The target is a glutathione S-transferase N-terminal domain-containing protein from Motilimonas.

Target sequence: MTYSSKDVALYHFTACPYCRKVRDSLNEQKLNIELRDVRKHTHYHQELISKGGKATVPCLRIKEADGYRWLYESNDIIKFLKQQVK

Starting binder: MSRVERFFERSVERYWDELDEEGREEILEEGFDENFLIDNAQHFYEENRREGDFEDLFGEYGIESEEDVRDLIDEHLDYLRDMIEEFVRERR

Structure prediction before any mutation:
């Protein structure tokens, strides 16, 4: 299944090297997705805890037919974005 | 400087070295995120747990896991906070 860039959002913050790895990969891929800075906006941080289950970043929220999938780990996120998002 | 203090200093230095310009600007403006410093120190422990400079530290404090690193940080929190404040001040 192929996802649109509108189906994903990246939870991150600027001074996070693993988040930068994902953002660099997005730039290389020329993929523009929603970025949710958890340090600047505490409600995104709370959303990670309550809905994603972990407070860690980076995390990719993926829209599915019946809800959302929460994908953690920078290398897994990069792989998903390259293989499944256009 | 104690072994604990050197461990924290080197973990923060490694983190700083890995930041790009935008990340460093955020740190200079807003300081370090303490939750991420815990994550960073835990990763630094895993990467360096067999290094000679730190093997004695880990043995002395019974450090065998990332959870133990968090306990070590909690015991030295005042030092860590002072060190990161000075770290930022020196680089402004």
């Amino acid at each position: 299944m192929t996802y649109s860039s509108k189906d994903v959002a990246l939870y991150h913050f600027t001074a996070c090297p693993y988040c930068r790895k994902v953002r660099d990969s997005l730039n290389e891929q020329k993929l523009n997705i929603e970025l949710r800075d958890v340090r600047k906006h505490t409600h995104y941080h709370q959303e990670l805890i309550s809905k994603g289950g972990k407070a860690t970043v980076p995390c990719l929220r993926i829209k599915e037919a019946d809800g959302y999938r929460w994908l953690y780990e920078s290398n897994d996120i990069i792989k998903f974005l390259k293989q499944q998002v256009k | 400087m104690s072994r604990v203090e050197r461990f924290f200093e080197r973990s923060v230095e490694r983190y700083w070295d890995e930041l790009d310009e935008e990340g460093r600007e955020e740190i200079l403006e807003e300081g370090f995120d303490e939750n991420f410093l815990i994550d960073n120190a835990q990763h630094f422990y895993e990467e360096n747990r067999r290094e000679g400079d730190f093997e004695d530290l880990f043995g002395e404090y019974g450090i065998e896991s990332e959870e133990d690193v968090r306990d070590l940080i909690d015991e030295h929190l005042d030092y860590l906070r002072d060190m990161i404040e000075e770290f930022v001040r020196e680089r402004r």

All structures and outcomes described here were predicted by computer rather than measured.

## Trial 1

Leu19→Ala with Glu26→Lys was likely a large setback, leaving no reliably modelled complex. In the starting design, the first baseline, the binder's loop residue Leu19 lay against target Ala15 and Pro17. Glu26, in binder helix 2, hydrogen-bonded to the backbone of target Ala15 and formed a salt bridge with target Arg39. Alanine offers less nonpolar surface and lysine would repel the arginine, so either swap could have been responsible.

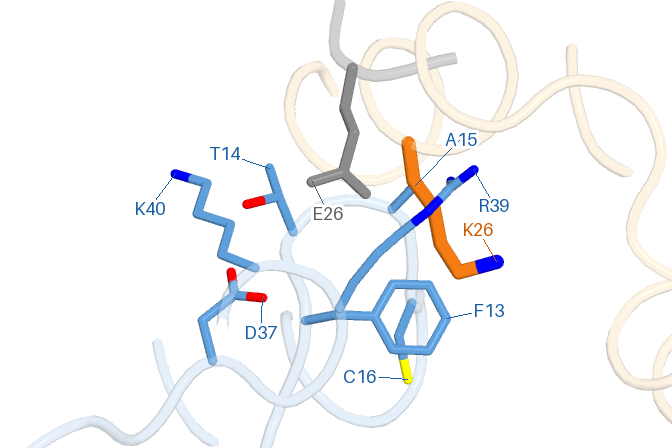
Glu26→Lys, overlaid on the baseline pose near target Ala15, Asp37 and Arg39, with the old side chain gray, the new one orange and target residues blue. In every panel, a dashed line is a polar contact in that particular model; some don't hold up in repeat predictions, and the text doesn't count them.

## Trial 2

If Leu19→Met, Glu26→Lys and Glu30→Gly were built in, the target was predicted to find the binder a far looser partner. Again no credible complex emerged. Methionine preserved nonpolar bulk, but the charge reversal remained. Glycine may also have loosened helix 2, where binder Glu30 had made a backbone hydrogen bond with target Arg39.

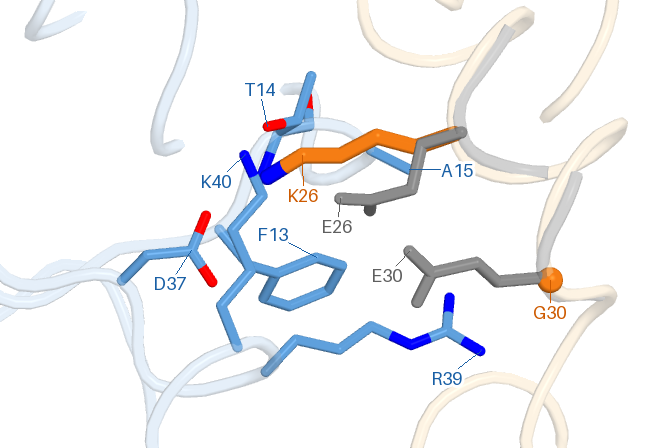
Glu26→Lys and Glu30→Gly, overlaid on the baseline pose near target Ala15, Arg39 and Lys40.

## Trial 3

The computed effect of Gly23→Asp, Ile27→Ala and Glu30→Ser on binding was severely detrimental, and the binder's placement became uncertain. In helix 2, binder Gly23 had grazed target Thr14 and Ala15, while binder Ile27 rested on that alanine. Aspartate may have crowded this close approach, or trimming the isoleucine may have left a gap.

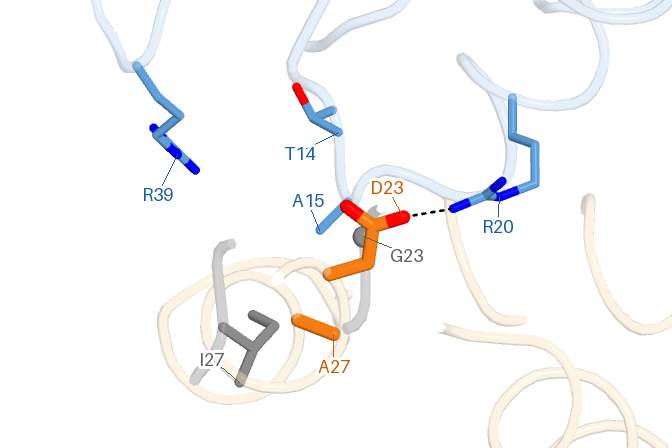
Gly23→Asp and Ile27→Ala beside target Thr14, Ala15 and Arg39.

## Trial 4

Once Asn35→Tyr was introduced, the predicted interaction weakened drastically, with no trustworthy arrangement of the chains. Binder Asn35, in helix 3, had made no lasting contact with the target, so lost contacts did not explain the result.

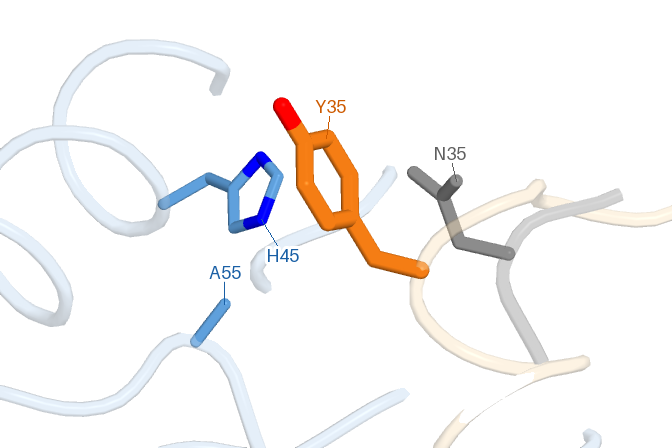
Asn35→Tyr near target His45 and Ala55.

## Trial 5

Provided Asp20→Ser and Glu26→Asp were present, the binder's hold was expected to loosen greatly, and no dependable complex was found. The binder's loop residue Asp20 had leaned on target Arg20, and serine removed its complementary charge. Aspartate at binder position 26 kept the charge but is shorter than glutamate, perhaps too short to reach both target Arg39 and the Ala15 backbone.

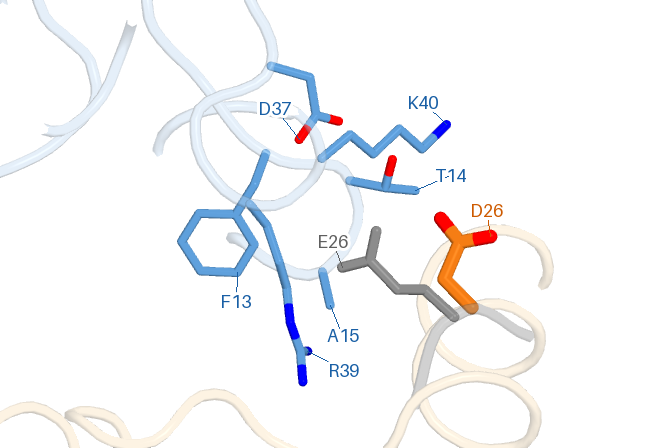
Glu26→Asp, overlaid on the baseline pose near target Ala15, Asp37 and Arg39.

## Trial 6

Glu22→Asp, Phe36→Met and Asp39→Asn together were likely an improvement, and became the baseline. In helix 3, binder Phe36 had covered target Phe13, Cys16 and Pro17, whereas the flexible methionine lay against Phe13 and Arg39. Binder Asp39 had lacked a steady partner, but asparagine, whose amide can donate hydrogen bonds, bonded to the backbone of target Val57. Binder position 22 merely lost a faint contact with target Thr14.

The neighbors adjusted too. Binder Leu19 reached target Cys16, binder Gln42 hydrogen-bonded to target Thr56, and target Arg39 traded its bonds with the backbone of binder Glu30 and Gly31 for a salt bridge with binder Asp33. Binder Glu26 also ceased to sit close to the like-charged target Asp37. No single swap could be credited.

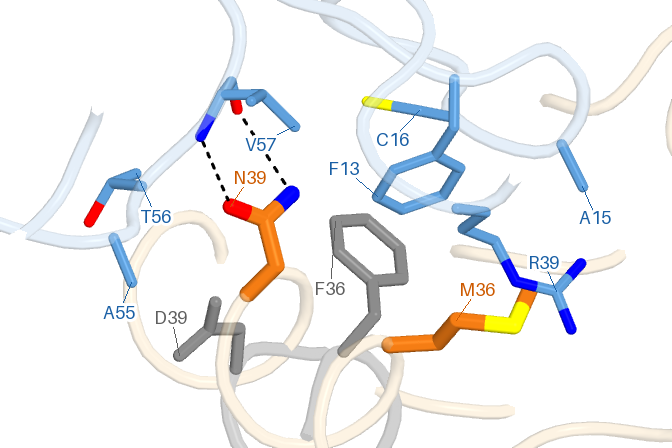
Phe36→Met and Asp39→Asn among target Phe13, Cys16, Arg39 and Val57.

## Trial 7

If Leu19→Tyr and Met36→Val were added, the target was predicted to find a looser partner. The binder's new tyrosine still met target Ala15 and Pro17 but missed Cys16, while the valine kept methionine's partners. Binder Tyr15 lost its contact with target Ala15, including a hydrogen bond to the backbone, suggesting that the bulkier ring at position 19 disturbed the local fit.

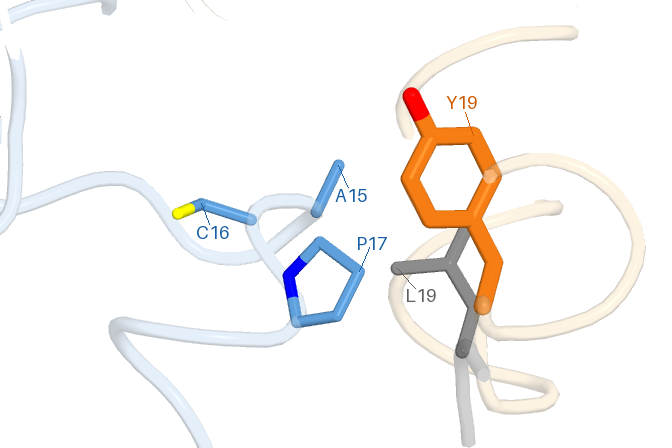
Leu19→Tyr beside target Ala15, Cys16 and Pro17.

## Trial 8

The modelled effect of Tyr15→Phe, Asp20→Ser and Glu26→Gln on binding was detrimental. Lacking the hydroxyl, binder Phe15 in helix 1 stayed on target Pro17 but could not bond to the Ala15 backbone. The other swaps removed salt bridges, from binder Asp20 to target Arg20 and from binder Glu26 to target Arg39, leaving only glancing contacts. Neutralizing these acids plausibly contributed to the decline.

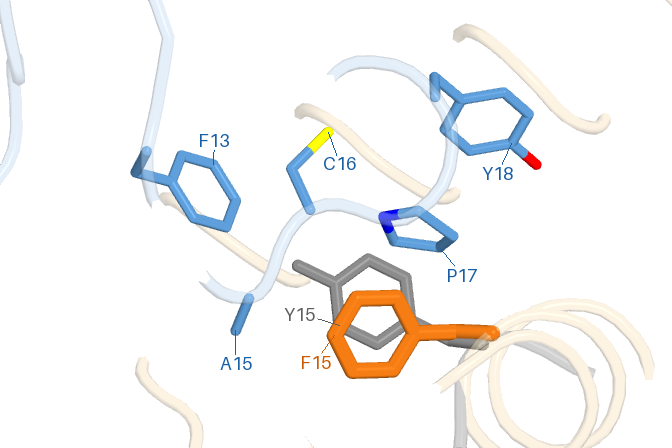
Tyr15→Phe near target Ala15, Pro17 and Tyr18.

## Trial 9

Once His43→Phe was introduced, the computed interaction weakened sharply, and the complex could not be modelled with confidence. Binder His43, in helix 3, had nestled against target Tyr18 and Thr56 while hydrogen-bonding to the Val57 backbone. Phenylalanine is larger and has no ring nitrogen to make that bond, so this site appeared to need more than an aromatic surface.

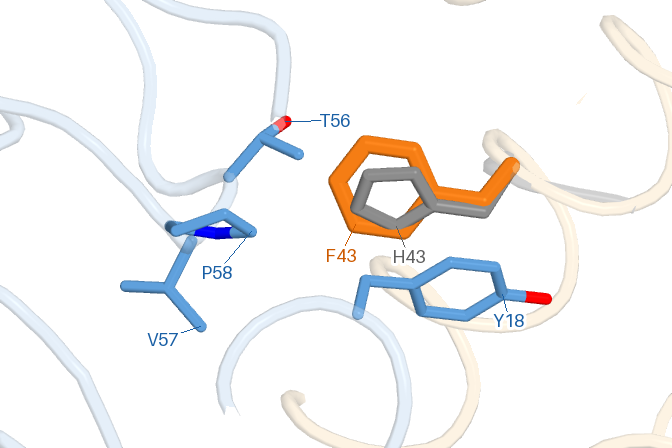
His43→Phe, overlaid on the baseline pose near target Tyr18, Thr56 and Val57.

## Trial 10

Provided Glu66→Ala was present, the binder's predicted grip held about steady, and the swap was not kept. Binder Glu66, in helix 5, had formed a salt bridge with target Lys54 but also sat near target Glu73. Alanine engaged neither, so the lost attraction and the relieved repulsion may have canceled.

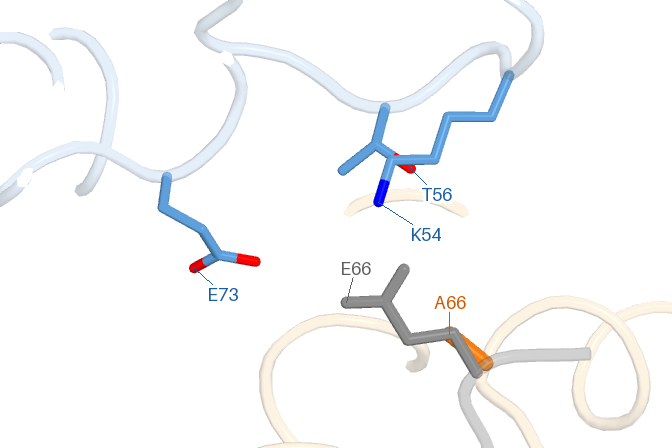
Glu66→Ala near target Lys54, Thr56 and Glu73.

## Trial 11

Leu19→Phe with Glu66→Asp was likely a major setback, yielding no convincing complex. Since removing the acid at binder position 66 had mattered little, suspicion fell mainly on position 19. A rigid ring may have fitted poorly where leucine had followed the contour of target Ala15, Cys16 and Pro17.

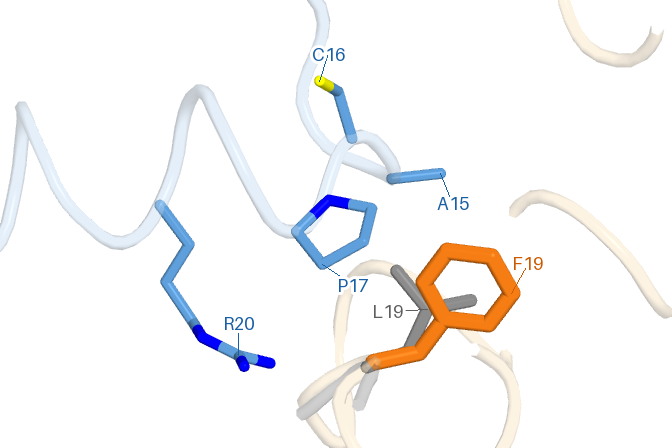
Leu19→Phe beside target Ala15, Cys16 and Pro17.

## Trial 12

If Tyr15→Leu and Glu18→Asp were engineered into helix 1, the target was predicted to find a tighter partner, and this became the baseline. Binder Leu15 kept the contact with target Pro17 but gave up the hydrogen bond to Ala15, which was evidently dispensable here. Binder Asp18, like the glutamate before it, touched target Pro17 and made a backbone hydrogen bond with target Arg20.

In helix 3, binder Asn39 gained contact with target Phe13 and binder Glu47 with target Tyr18, although binder Gln42 lost its bond to target Thr56. The smaller side chains may have let the binder settle differently.

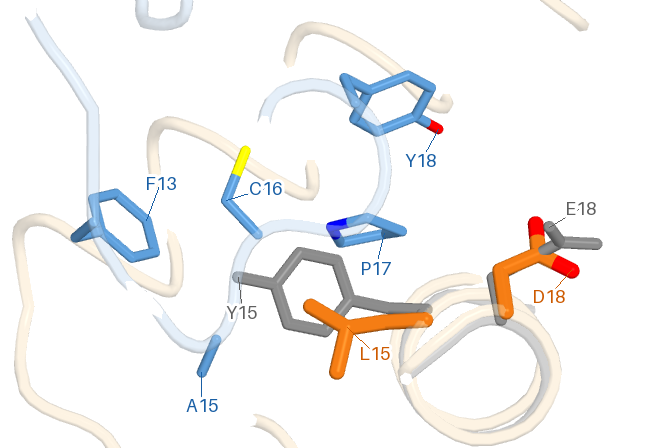
Tyr15→Leu and Glu18→Asp near target Ala15, Pro17 and Tyr18.

## Trial 13

The predicted effect of Glu26→Gln, Gly31→Asp and Asn39→Tyr on binding was strongly detrimental, leaving the docking uncertain. Glutamine could not keep the salt bridge to target Arg39, and aspartate added bulk to a binder loop that skimmed the same arginine. Tyrosine was probably too large for the spot where binder Asn39 had touched target Phe13 and bonded to the Val57 backbone. Any of these could have contributed.

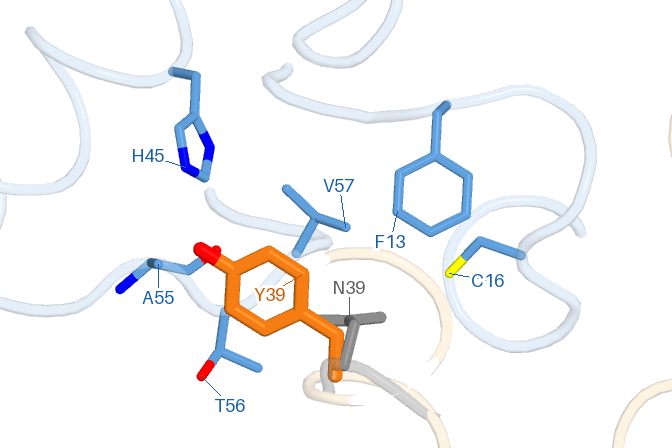
Asn39→Tyr, overlaid on the baseline pose near target Phe13, Thr56 and Val57.

## Trial 14

Once Asn35→Tyr was introduced into the current baseline, the modelled interaction strengthened, and the swap was kept. Binder Asn35 had only brushed target His45. Tyrosine filled the space among target Phe13, Val38, Arg39, His45 and Ala55 and hydrogen-bonded to the Ala55 backbone, a setting suited to a broad ring with a polar tip.

The same lone swap had fared very badly in trial 4. The swaps kept since then, perhaps those at nearby binder positions 36 and 39, apparently allowed the ring to fit. A swap's value can depend on the sequence around it.

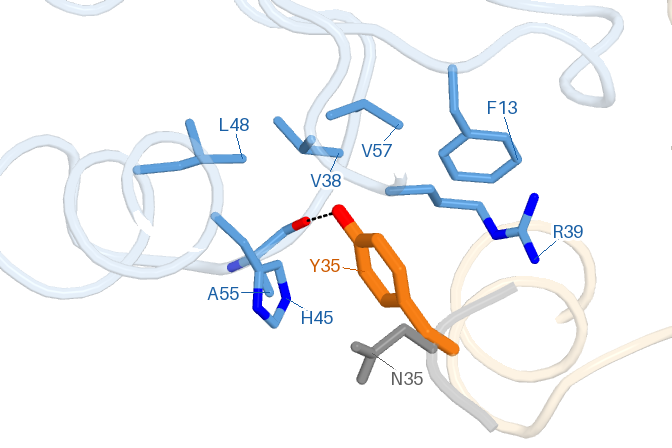
Asn35→Tyr among target Phe13, Val38, Arg39, His45 and Ala55.

## Trial 15

Provided Glu55→Ile, Tyr61→Lys and Glu66→Ala were present, the binder's hold was computed to tighten, and all were carried forward. Binder positions 55 and 61, in helix 4, had no steady target contact before or after, and Ala66 gave up the salt bridge to target Lys54. The contacts did not explain the gain.

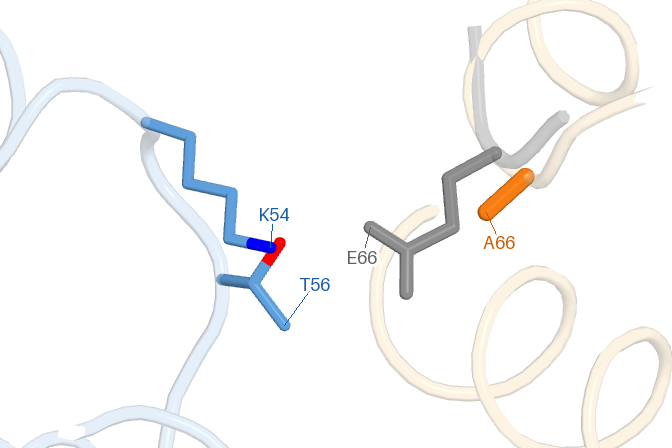
Glu66→Ala near target Lys54 and Thr56.

## Trial 16

Leu19→Glu with Phe44→Glu was likely a large setback. Binder Glu19 still touched target Ala15 and Pro17 and even hydrogen-bonded to the Cys16 backbone, but burying a charge on this nonpolar patch may have cost more than the bond repaid. Position 44, in binder helix 3, only grazed target Tyr18 either way, while binder Glu46 came close to the like-charged target Glu73.

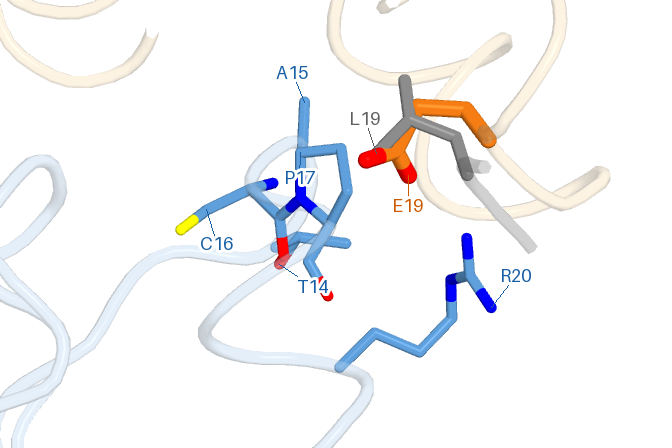
Leu19→Glu beside target Ala15, Cys16 and Pro17.

## Trial 17

If Leu15→Ala and His43→Met were built in, the target was predicted to find a looser partner, so the baseline stood. Binder Ala15 still reached target Pro17, but binder Asp18 no longer did. Binder Met43 stayed against target Tyr18 and Thr56 yet lost the hydrogen bond to Val57, as phenylalanine would have. A new backbone hydrogen bond from binder Phe44 to target Tyr18 evidently did not compensate.

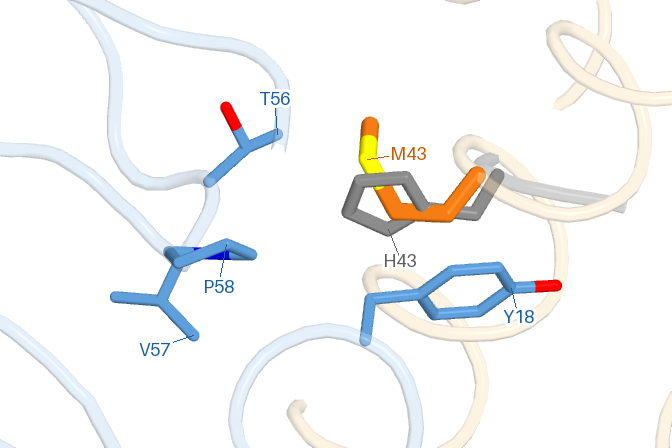
His43→Met near target Tyr18, Thr56 and Val57.

## What the target wants

The best design came from trial 15 and combined the swaps of trials 6, 12, 14 and 15. Its interface was modelled with confidence, and its predicted binding was far better than that of the starting design.

Final binder: MSRVERFFERSVERLWDDLDEDGREEILEEGFDEYMLINNAQHFYEENRREGDFIDLFGEKGIESAEDVRDLIDEHLDYLRDMIEEFVRERR

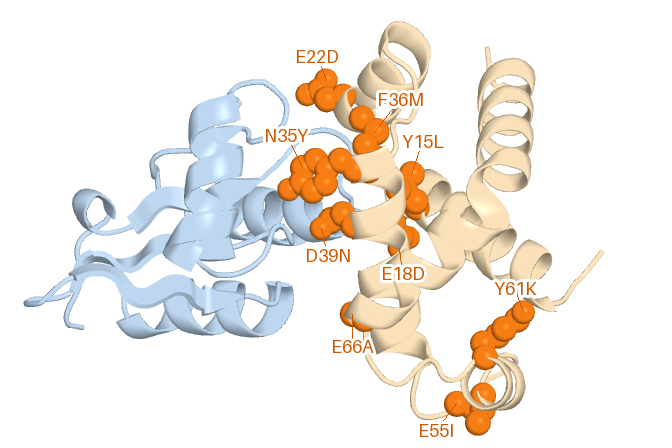
The final complex, with the target pale blue, the binder pale orange and side chains that differ from the start as orange spheres.

The predictions favored medium-sized nonpolar side chains over the target's Ala15, Cys16 and Pro17, supplied by binder Leu15, Leu19 and Ile27. They also favored acids facing the target's arginines: binder Glu26, Glu30 and Asp33 paired with Arg39 in the final model, and binder Asp20 with Arg23.

Along binder helix 3, the predictions favored side chains that combine close packing with a hydrogen bond to the target's backbone: Tyr35 to target Ala55, and Asn39 and His43 to target Val57. Binder Met36 added a flexible nonpolar cover for target Phe13, and Tyr35 helped only after the earlier swaps were in place. The salt bridge from binder position 66 was dispensable.

The clearest change to avoid was replacing binder His43 with a nonpolar residue. Designs also fared worse whenever they replaced Leu19, shortened, neutralized or reversed Glu26, or put a bulky ring at position 39, though those swaps were only ever tested alongside others.